Design review of a nanobody against a Sigma-70-like protein

The target was the Sigma-70-like protein from Dinghuibacter silviterrae.

Target sequence: MDMSIQKTPEHDLSDLLTGIRKGDLFAFKKVVALYQDFVNEACFAVLRNKDQAIEAGSRVFQMLWDNRSDISSRTLIKTYLTMAAYEVCKAQRRGSVPETPAIIPREKRTVRR

Starting nanobody, numbered sequentially along the chain: QVQLVESGGGLVQAGGSLRLSCAASGFTVSTHFIYWYRQAPGKEREWVAAIIGPVDLTRYADSVKGRFTISRDNAKNTVYLQMNSLKPEDTAVYYCNVPRVGPGGAVTDYWGQGTQVTVSA

This is the structural model for those sequences.
Amino acid sequence: MDMSIQKTPEHDLSDLLTGIRKGDLFAFKKVVALYQDFVNEACFAVLRNKDQAIEAGSRVFQMLWDNRSDISSRTLIKTYLTMAAYEVCKAQRRGSVPETPAIIPREKRTVRR
Amino acid sequence: QVQLVESGGGLVQAGGSLRLSCAASGFTVSTHFIYWYRQAPGKEREWVAAIIGPVDLTRYADSVKGRFTISRDNAKNTVYLQMNSLKPEDTAVYYCNVPRVGPGGAVTDYWGQGTQVTVSA
């Protein structure tokens, strides 16, 4: 079976991030639908509890939305969501409020071509 | 200032229904993520449901899925938790929660004082 035919174009995912950065709710809703299982699985790997993972997943998408204007246009959505999942799950195990992940790039002067 | 006030709790027999309200002030429920939690005596707080305000999507803990429905009324700036087919194990104080609402940019969880739900066998 040739699995190379089944693919999601990376430019479509980049367009979704561009829309999210501008506050496009349709783009955000699509990202939630596309990545909710991925995020829930990432959170479950840390928390080992299904309900806690779904709760954490909701907070991951909240972090994406709340910080949307600060995310570099070159950031891959999957990378952001993975890093946000670590920060949210760490905070949840400590019973604290998640912080914006320090390792997720913010728009700054360090630009590479 | 952010305030959350839960109401609608009470005593109900198993199989019954209650609707909880979370009246919000100091922010707009339609643009925020809002969570319901519950805590039974001697137990850790557990998450129950969430509404992703900007896109009106909902999430539920497995133990309440199909029985509880979270919703909102933007005109009243209020979030609801409709609880059907209640079981004794649903007995708890129920809280609503809104993270990240501080005007100074600080990350802060806001909690209401809670409303008691007691489900008799």

All structures and effects on binding were computed predictions, not measurements.

The P99F design, set against the starting nanobody, was a weaker predicted binder. In CDR3, P99 had rested against target R59. The phenylalanine kept that contact and reached target Q62 and P98, and new backbone hydrogen bonds joined the loop to target Q62 and D66. These added contacts did not explain the decline, and the starting nanobody remained the current lead.

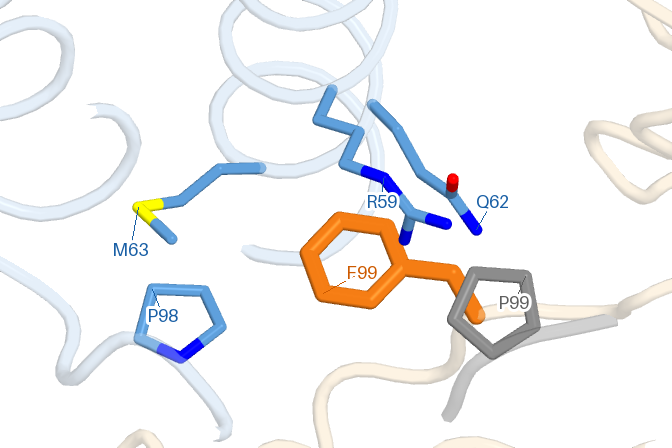
P99F beside target R59, Q62, M63 and P98, with the old side chain gray, the new one orange and target residues blue. These views use one predicted model apiece and draw its polar contacts as dashes; some don't hold up in repeat predictions, and the text doesn't count them.

F33Y appeared highly detrimental to predicted binding. F33, in CDR1, had nestled among target F28, F61, Q62 and W65, whereas the tyrosine design could not be placed reliably. This largely aromatic pocket probably offered neither room nor a partner for the added hydroxyl.

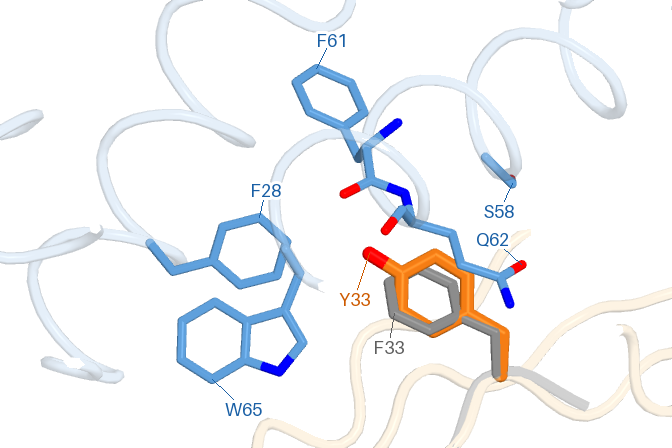
F33Y laid onto the earlier pose, with target F28, S58, F61, Q62 and W65.

The V55I design was expected to bind more strongly than the current lead. In CDR2, V55 had touched target L25, F28 and K29. Isoleucine kept all of these and added target V32, although binder L57 lost contact with target K29. The extra carbon probably filled this hydrophobic patch better. V55I was carried forward.

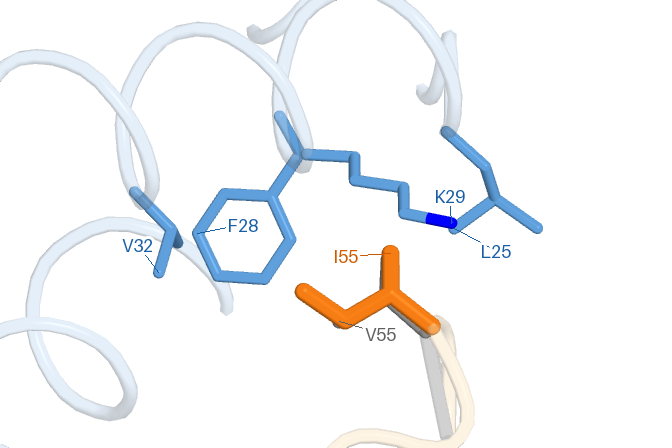
V55I with target L25, F28, K29 and V32.

When introduced together, N97Y and A106N severely impaired modelled binding. Within CDR3, N97 had hydrogen-bonded to target R59, while A106 had made no lasting contact. No dependable binding pose remained. A bulky ring may have crowded the target arginine, but the effects of the two edits could not be separated.

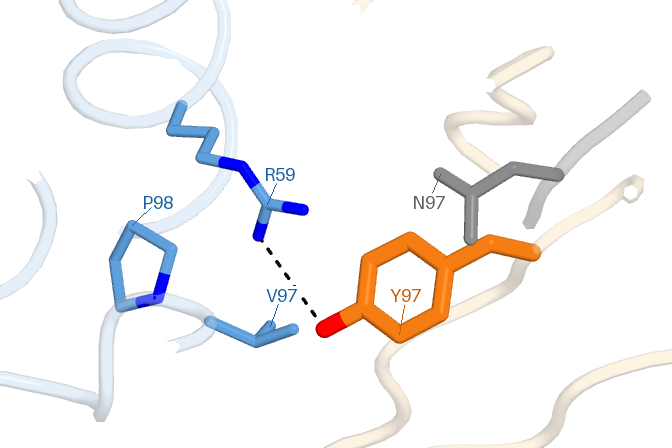
N97Y with target R59, V97 and P98.

The P54F design's predicted grip was far looser than the current lead's. P54, in CDR2, had lain against target W65, and phenylalanine also reached target L25 and F28. The binder shifted, however. Its F33 and Y35 gained contacts with target S58, but F33 left target W65, Y35 lost its hydrogen bond to target Q62, and I55 left target L25. The large ring seemed to make its contacts at its neighbours' expense.

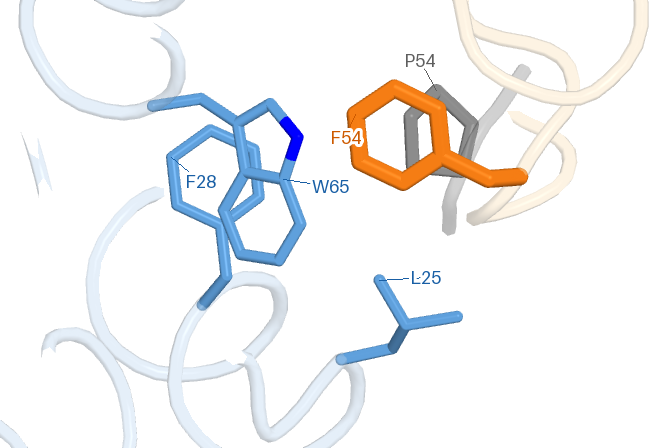
P54F with target L25, F28 and W65.

Set against the current lead, the N97E design was computed to be a weaker binder. The hydrogen bond from N97 to target R59 became a salt bridge, and the pose moved. Although the charges were complementary, accommodating the longer side chain may have cost more than the pairing returned.

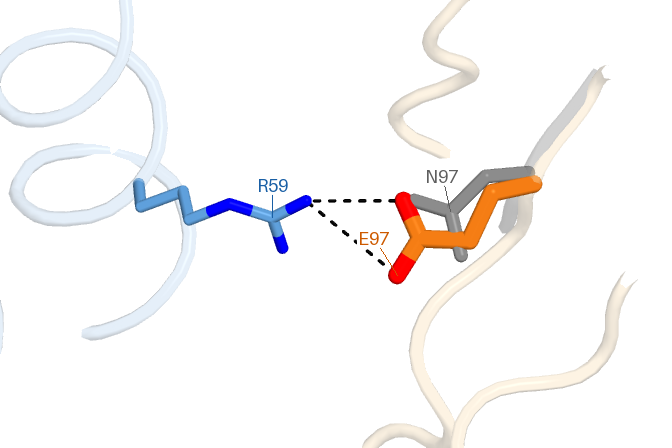
N97E with target R59.

Y35K with A106H appeared very damaging to predicted binding. In CDR1, Y35 had lain across target S58 and R59 and hydrogen-bonded to target Q62. Lysine instead put a positive charge beside that arginine. The pose shifted, binder F33 lost target W65, and framework Y37 lost its hydrogen bond to target R59. Position 106 had no steady contact before or after, so the lysine was the likelier cause, though it was not tested alone.

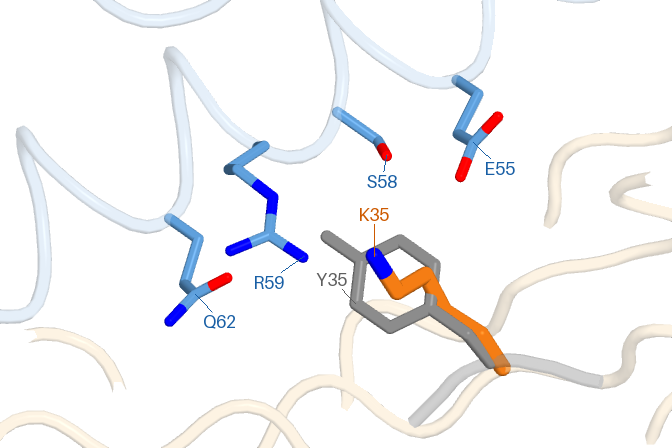
Y35K with target E55, S58, R59 and Q62.

The design combining I55V and P99L was expected to bind far more weakly than the current lead. I55 had covered target L25, F28, K29 and V32, while P99 had touched target R59 and Q62, with a backbone hydrogen bond to the latter. The edited binder had no convincing placement. Since valine at 55 had supported an interface in the starting nanobody, losing the proline probably contributed, perhaps by loosening CDR3.

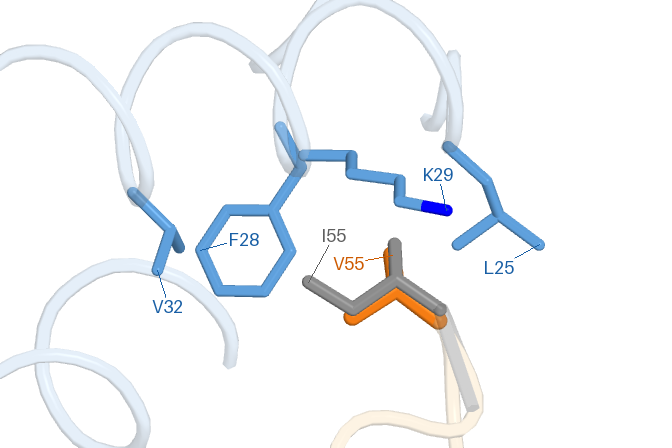
I55V with target L25, F28, K29 and V32.

When introduced into the current lead, L57F impaired predicted binding. L57, in CDR2, had only grazed target V32, and phenylalanine made fuller contact with it. That change gave no clear reason for the loss.

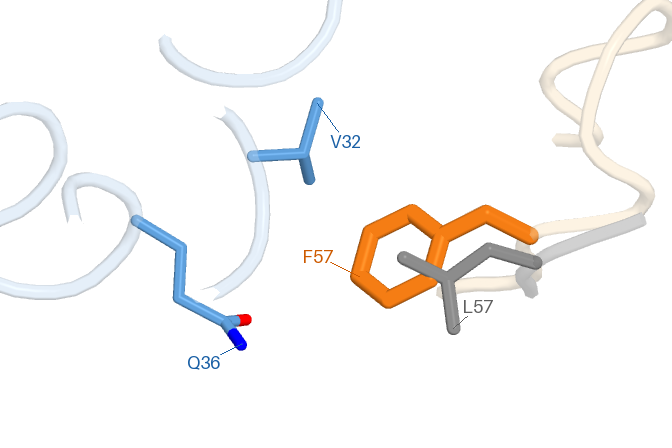
L57F with target V32 and Q36.

With P54L, the modelled grip was much looser than before. Proline had contacted target W65, but the leucine design settled into no reliable pose. Together with P54F, this suggested that the CDR2 turn needed proline's compact shape or its constrained backbone.

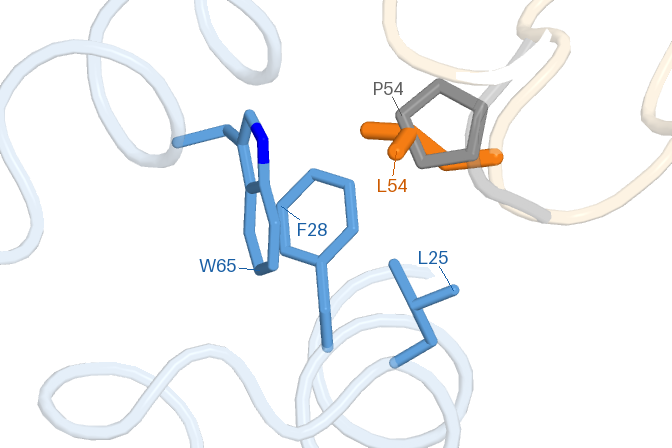
P54L with target L25, F28 and W65.

The design with P54V and R59A, both in the binder's CDR2, was a far weaker predicted binder than the current lead. Valine touched target L25 and F28 as well as W65, and the pose shifted. Binder R59 had hydrogen-bonded to target Q36 and leaned on target I54, whereas alanine only brushed target I54 and S58. Losing the proline, the arginine or both could have been responsible.

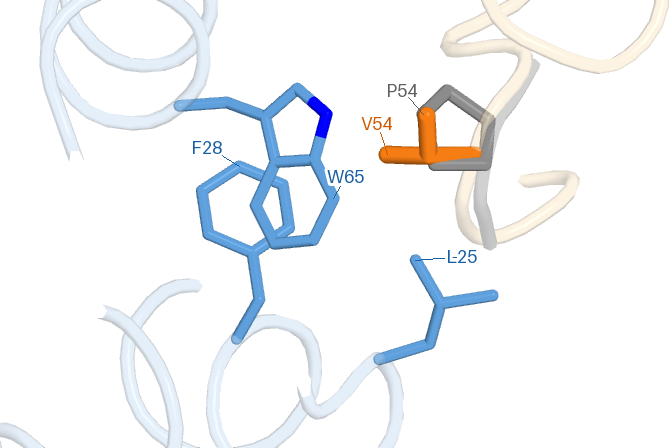
P54V with target L25, F28 and W65.

I52M appeared beneficial to predicted binding. In CDR2, I52 had scarcely reached target F28. Methionine settled against target S58 as the pose adjusted, although binder F33 lost contact with target W65. A flexible, unbranched chain probably reached a surface that isoleucine could not. I52M joined V55I in the current lead.

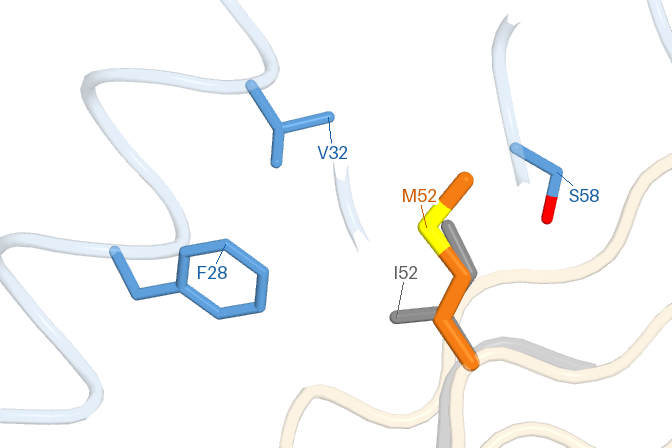
I52M with target F28, V32 and S58.

The Y35I design was expected to show much weaker binding than this new lead. Y35 had lain against target S58 and R59, with hydrogen bonds to target S58, Q62 and the R59 backbone. With isoleucine, the binding pose became uncertain. A short, nonpolar side chain presumably replaced neither the ring's reach nor its hydroxyl.

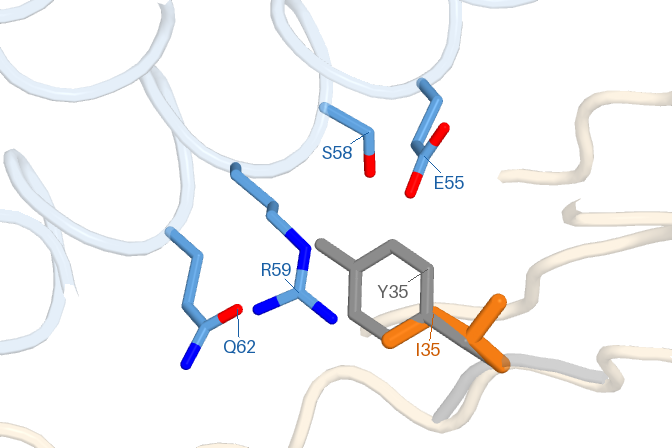
Y35I laid onto the earlier pose, with target E55, S58, R59 and Q62.

When introduced together into CDR3, V101I and D109E improved modelled binding. V101 had touched target D66. In a shifted pose, I101 lay against target R59, Q62 and M63 and made backbone hydrogen bonds to target D66 and N67. E109 kept the aspartate's salt bridge to target R59 and added contact with target P98. Elsewhere in the binder, F33 regained target W65, G102 gained a backbone hydrogen bond to target N67, and P99 moved its packing from target Q62 to R59. The loop seemed better seated, though this design alone could not apportion the credit. Both edits were carried forward.

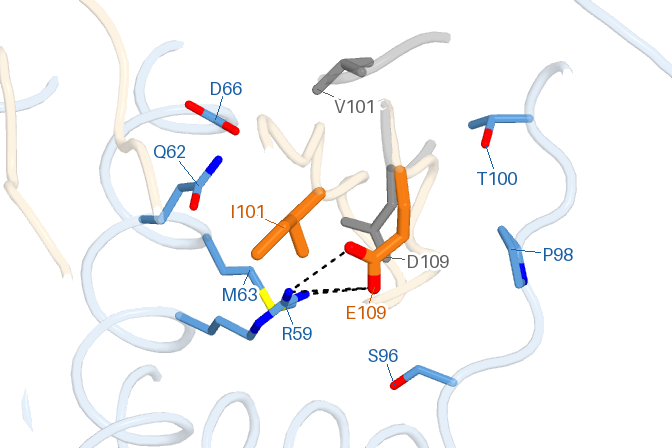
V101I and D109E, with the old binder laid onto the new pose, near target R59, Q62, M63, D66 and P98.

The N97R design's predicted hold on the target was looser than the current lead's. A hydrogen bond to target R59 gave way to a like charge beside it. Binder E109 lost its salt bridge and P99 its contact with that arginine, and I101 lost its backbone hydrogen bond to target D66. Repulsion probably contributed, but since glutamate had also fared worse here, size may have mattered too.

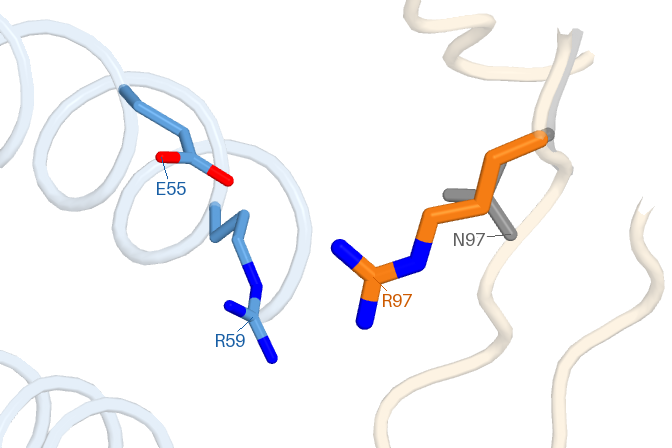
N97R with target E55 and R59.

Compared with the current lead, the F33T design was a far weaker binder in the prediction. F33 had filled the space among target F28, F61, Q62 and W65, and threonine left no trustworthy pose. With tyrosine also disfavored, the pocket seemed closely matched to an unsubstituted aromatic ring.

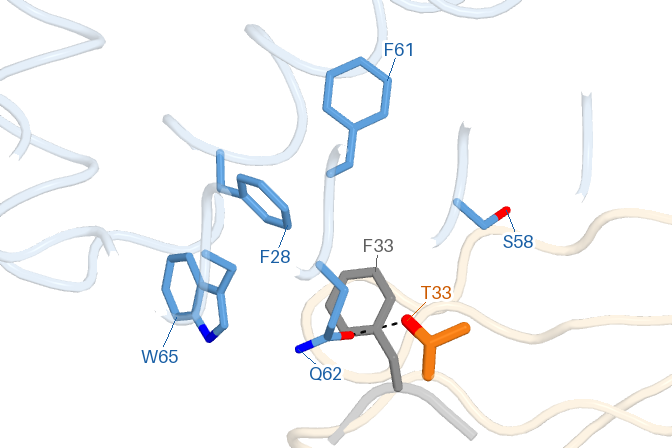
F33T with target F28, S58, F61, Q62 and W65.

I101E appeared detrimental to computed binding. The isoleucine's packing against target R59, Q62 and M63 and its backbone hydrogen bonds were replaced by a negative charge near target D66. The pose moved, binder G102 and P103 lost target N67, and P99 switched from target R59 to Q62. Repulsion and the loss of nonpolar contact probably unseated the loop.

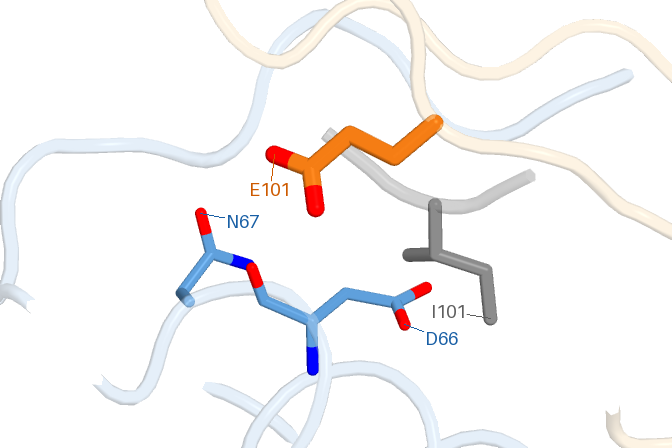
I101E, with the old binder laid onto the new pose, near target D66 and N67.

The Y35F design was expected to bind far more weakly than the current lead. Y35 had rested on target S58 and R59 and hydrogen-bonded to target Q62 and the R59 backbone. Removing only its hydroxyl left the binder without a reliable placement. Those hydrogen bonds therefore seemed central, consistent with the lysine and isoleucine designs.

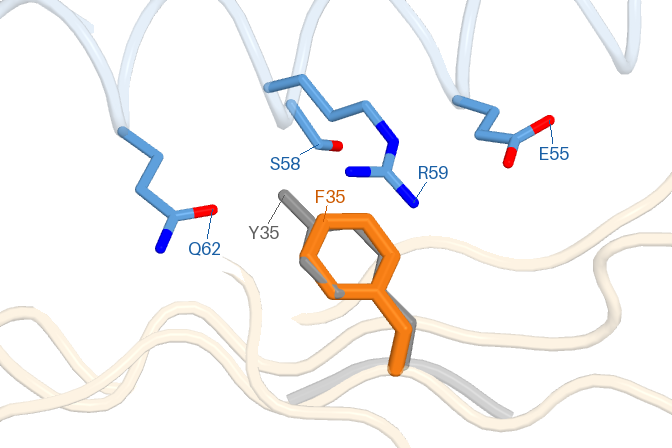
Y35F with target E55, S58, R59 and Q62.

When introduced into the current lead, E109D had essentially no effect on predicted binding. Aspartate kept both the salt bridge to target R59 and the contact with target P98. Because this reversal left I101 in place, it pointed to V101I as the main source of the earlier joint gain. The current lead retained E109.

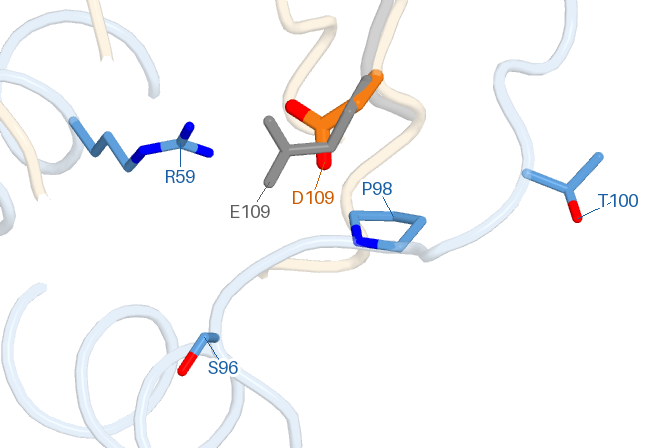
E109D with target R59, S96, P98 and T100.

The best design overall carried I52M, V55I, V101I and D109E. It had a confidently modelled interface and was predicted to bind far better than the starting nanobody.

Final sequence: QVQLVESGGGLVQAGGSLRLSCAASGFTVSTHFIYWYRQAPGKEREWVAAIMGPIDLTRYADSVKGRFTISRDNAKNTVYLQMNSLKPEDTAVYYCNVPRIGPGGAVTEYWGQGTQVTVSA

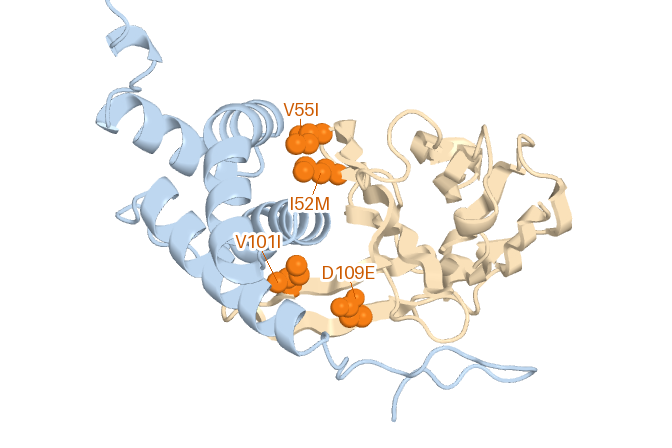
The final complex, with the target pale blue, the binder pale orange and the side chains changed by I52M, V55I, V101I and D109E as orange spheres.

Taken together, the predictions favored a binder anchored by two CDR1 aromatics: phenylalanine at 33 among target F28, F61, Q62 and W65, and tyrosine at 35 hydrogen-bonding to target Q62 and the R59 backbone. Around these, they rewarded modest hydrophobic changes, namely methionine at 52 against target V32 and S58, isoleucine at 55 on target L25, F28, K29 and V32, and isoleucine at 101 against target R59, Q62 and M63. Target R59 was best served by a small, neutral hydrogen-bonding partner at binder 97 and either acidic residue at 109. Framework Y37, W47, A61 and D62 met target K50, D51, I54, E55 and R59, but were never edited, so their preferences remained unknown.

The predictions disfavored adding a hydroxyl at binder 33 or removing one at 35, giving up either ring, replacing the prolines at 54 and 99, and putting phenylalanine at 57 or a longer side chain at 97. They also disfavored a positive charge beside target R59 or a negative one beside target D66. Extra contacts were a poor guide by themselves, since phenylalanine at 54, 57 or 99 touched more of the target and still lowered predicted binding.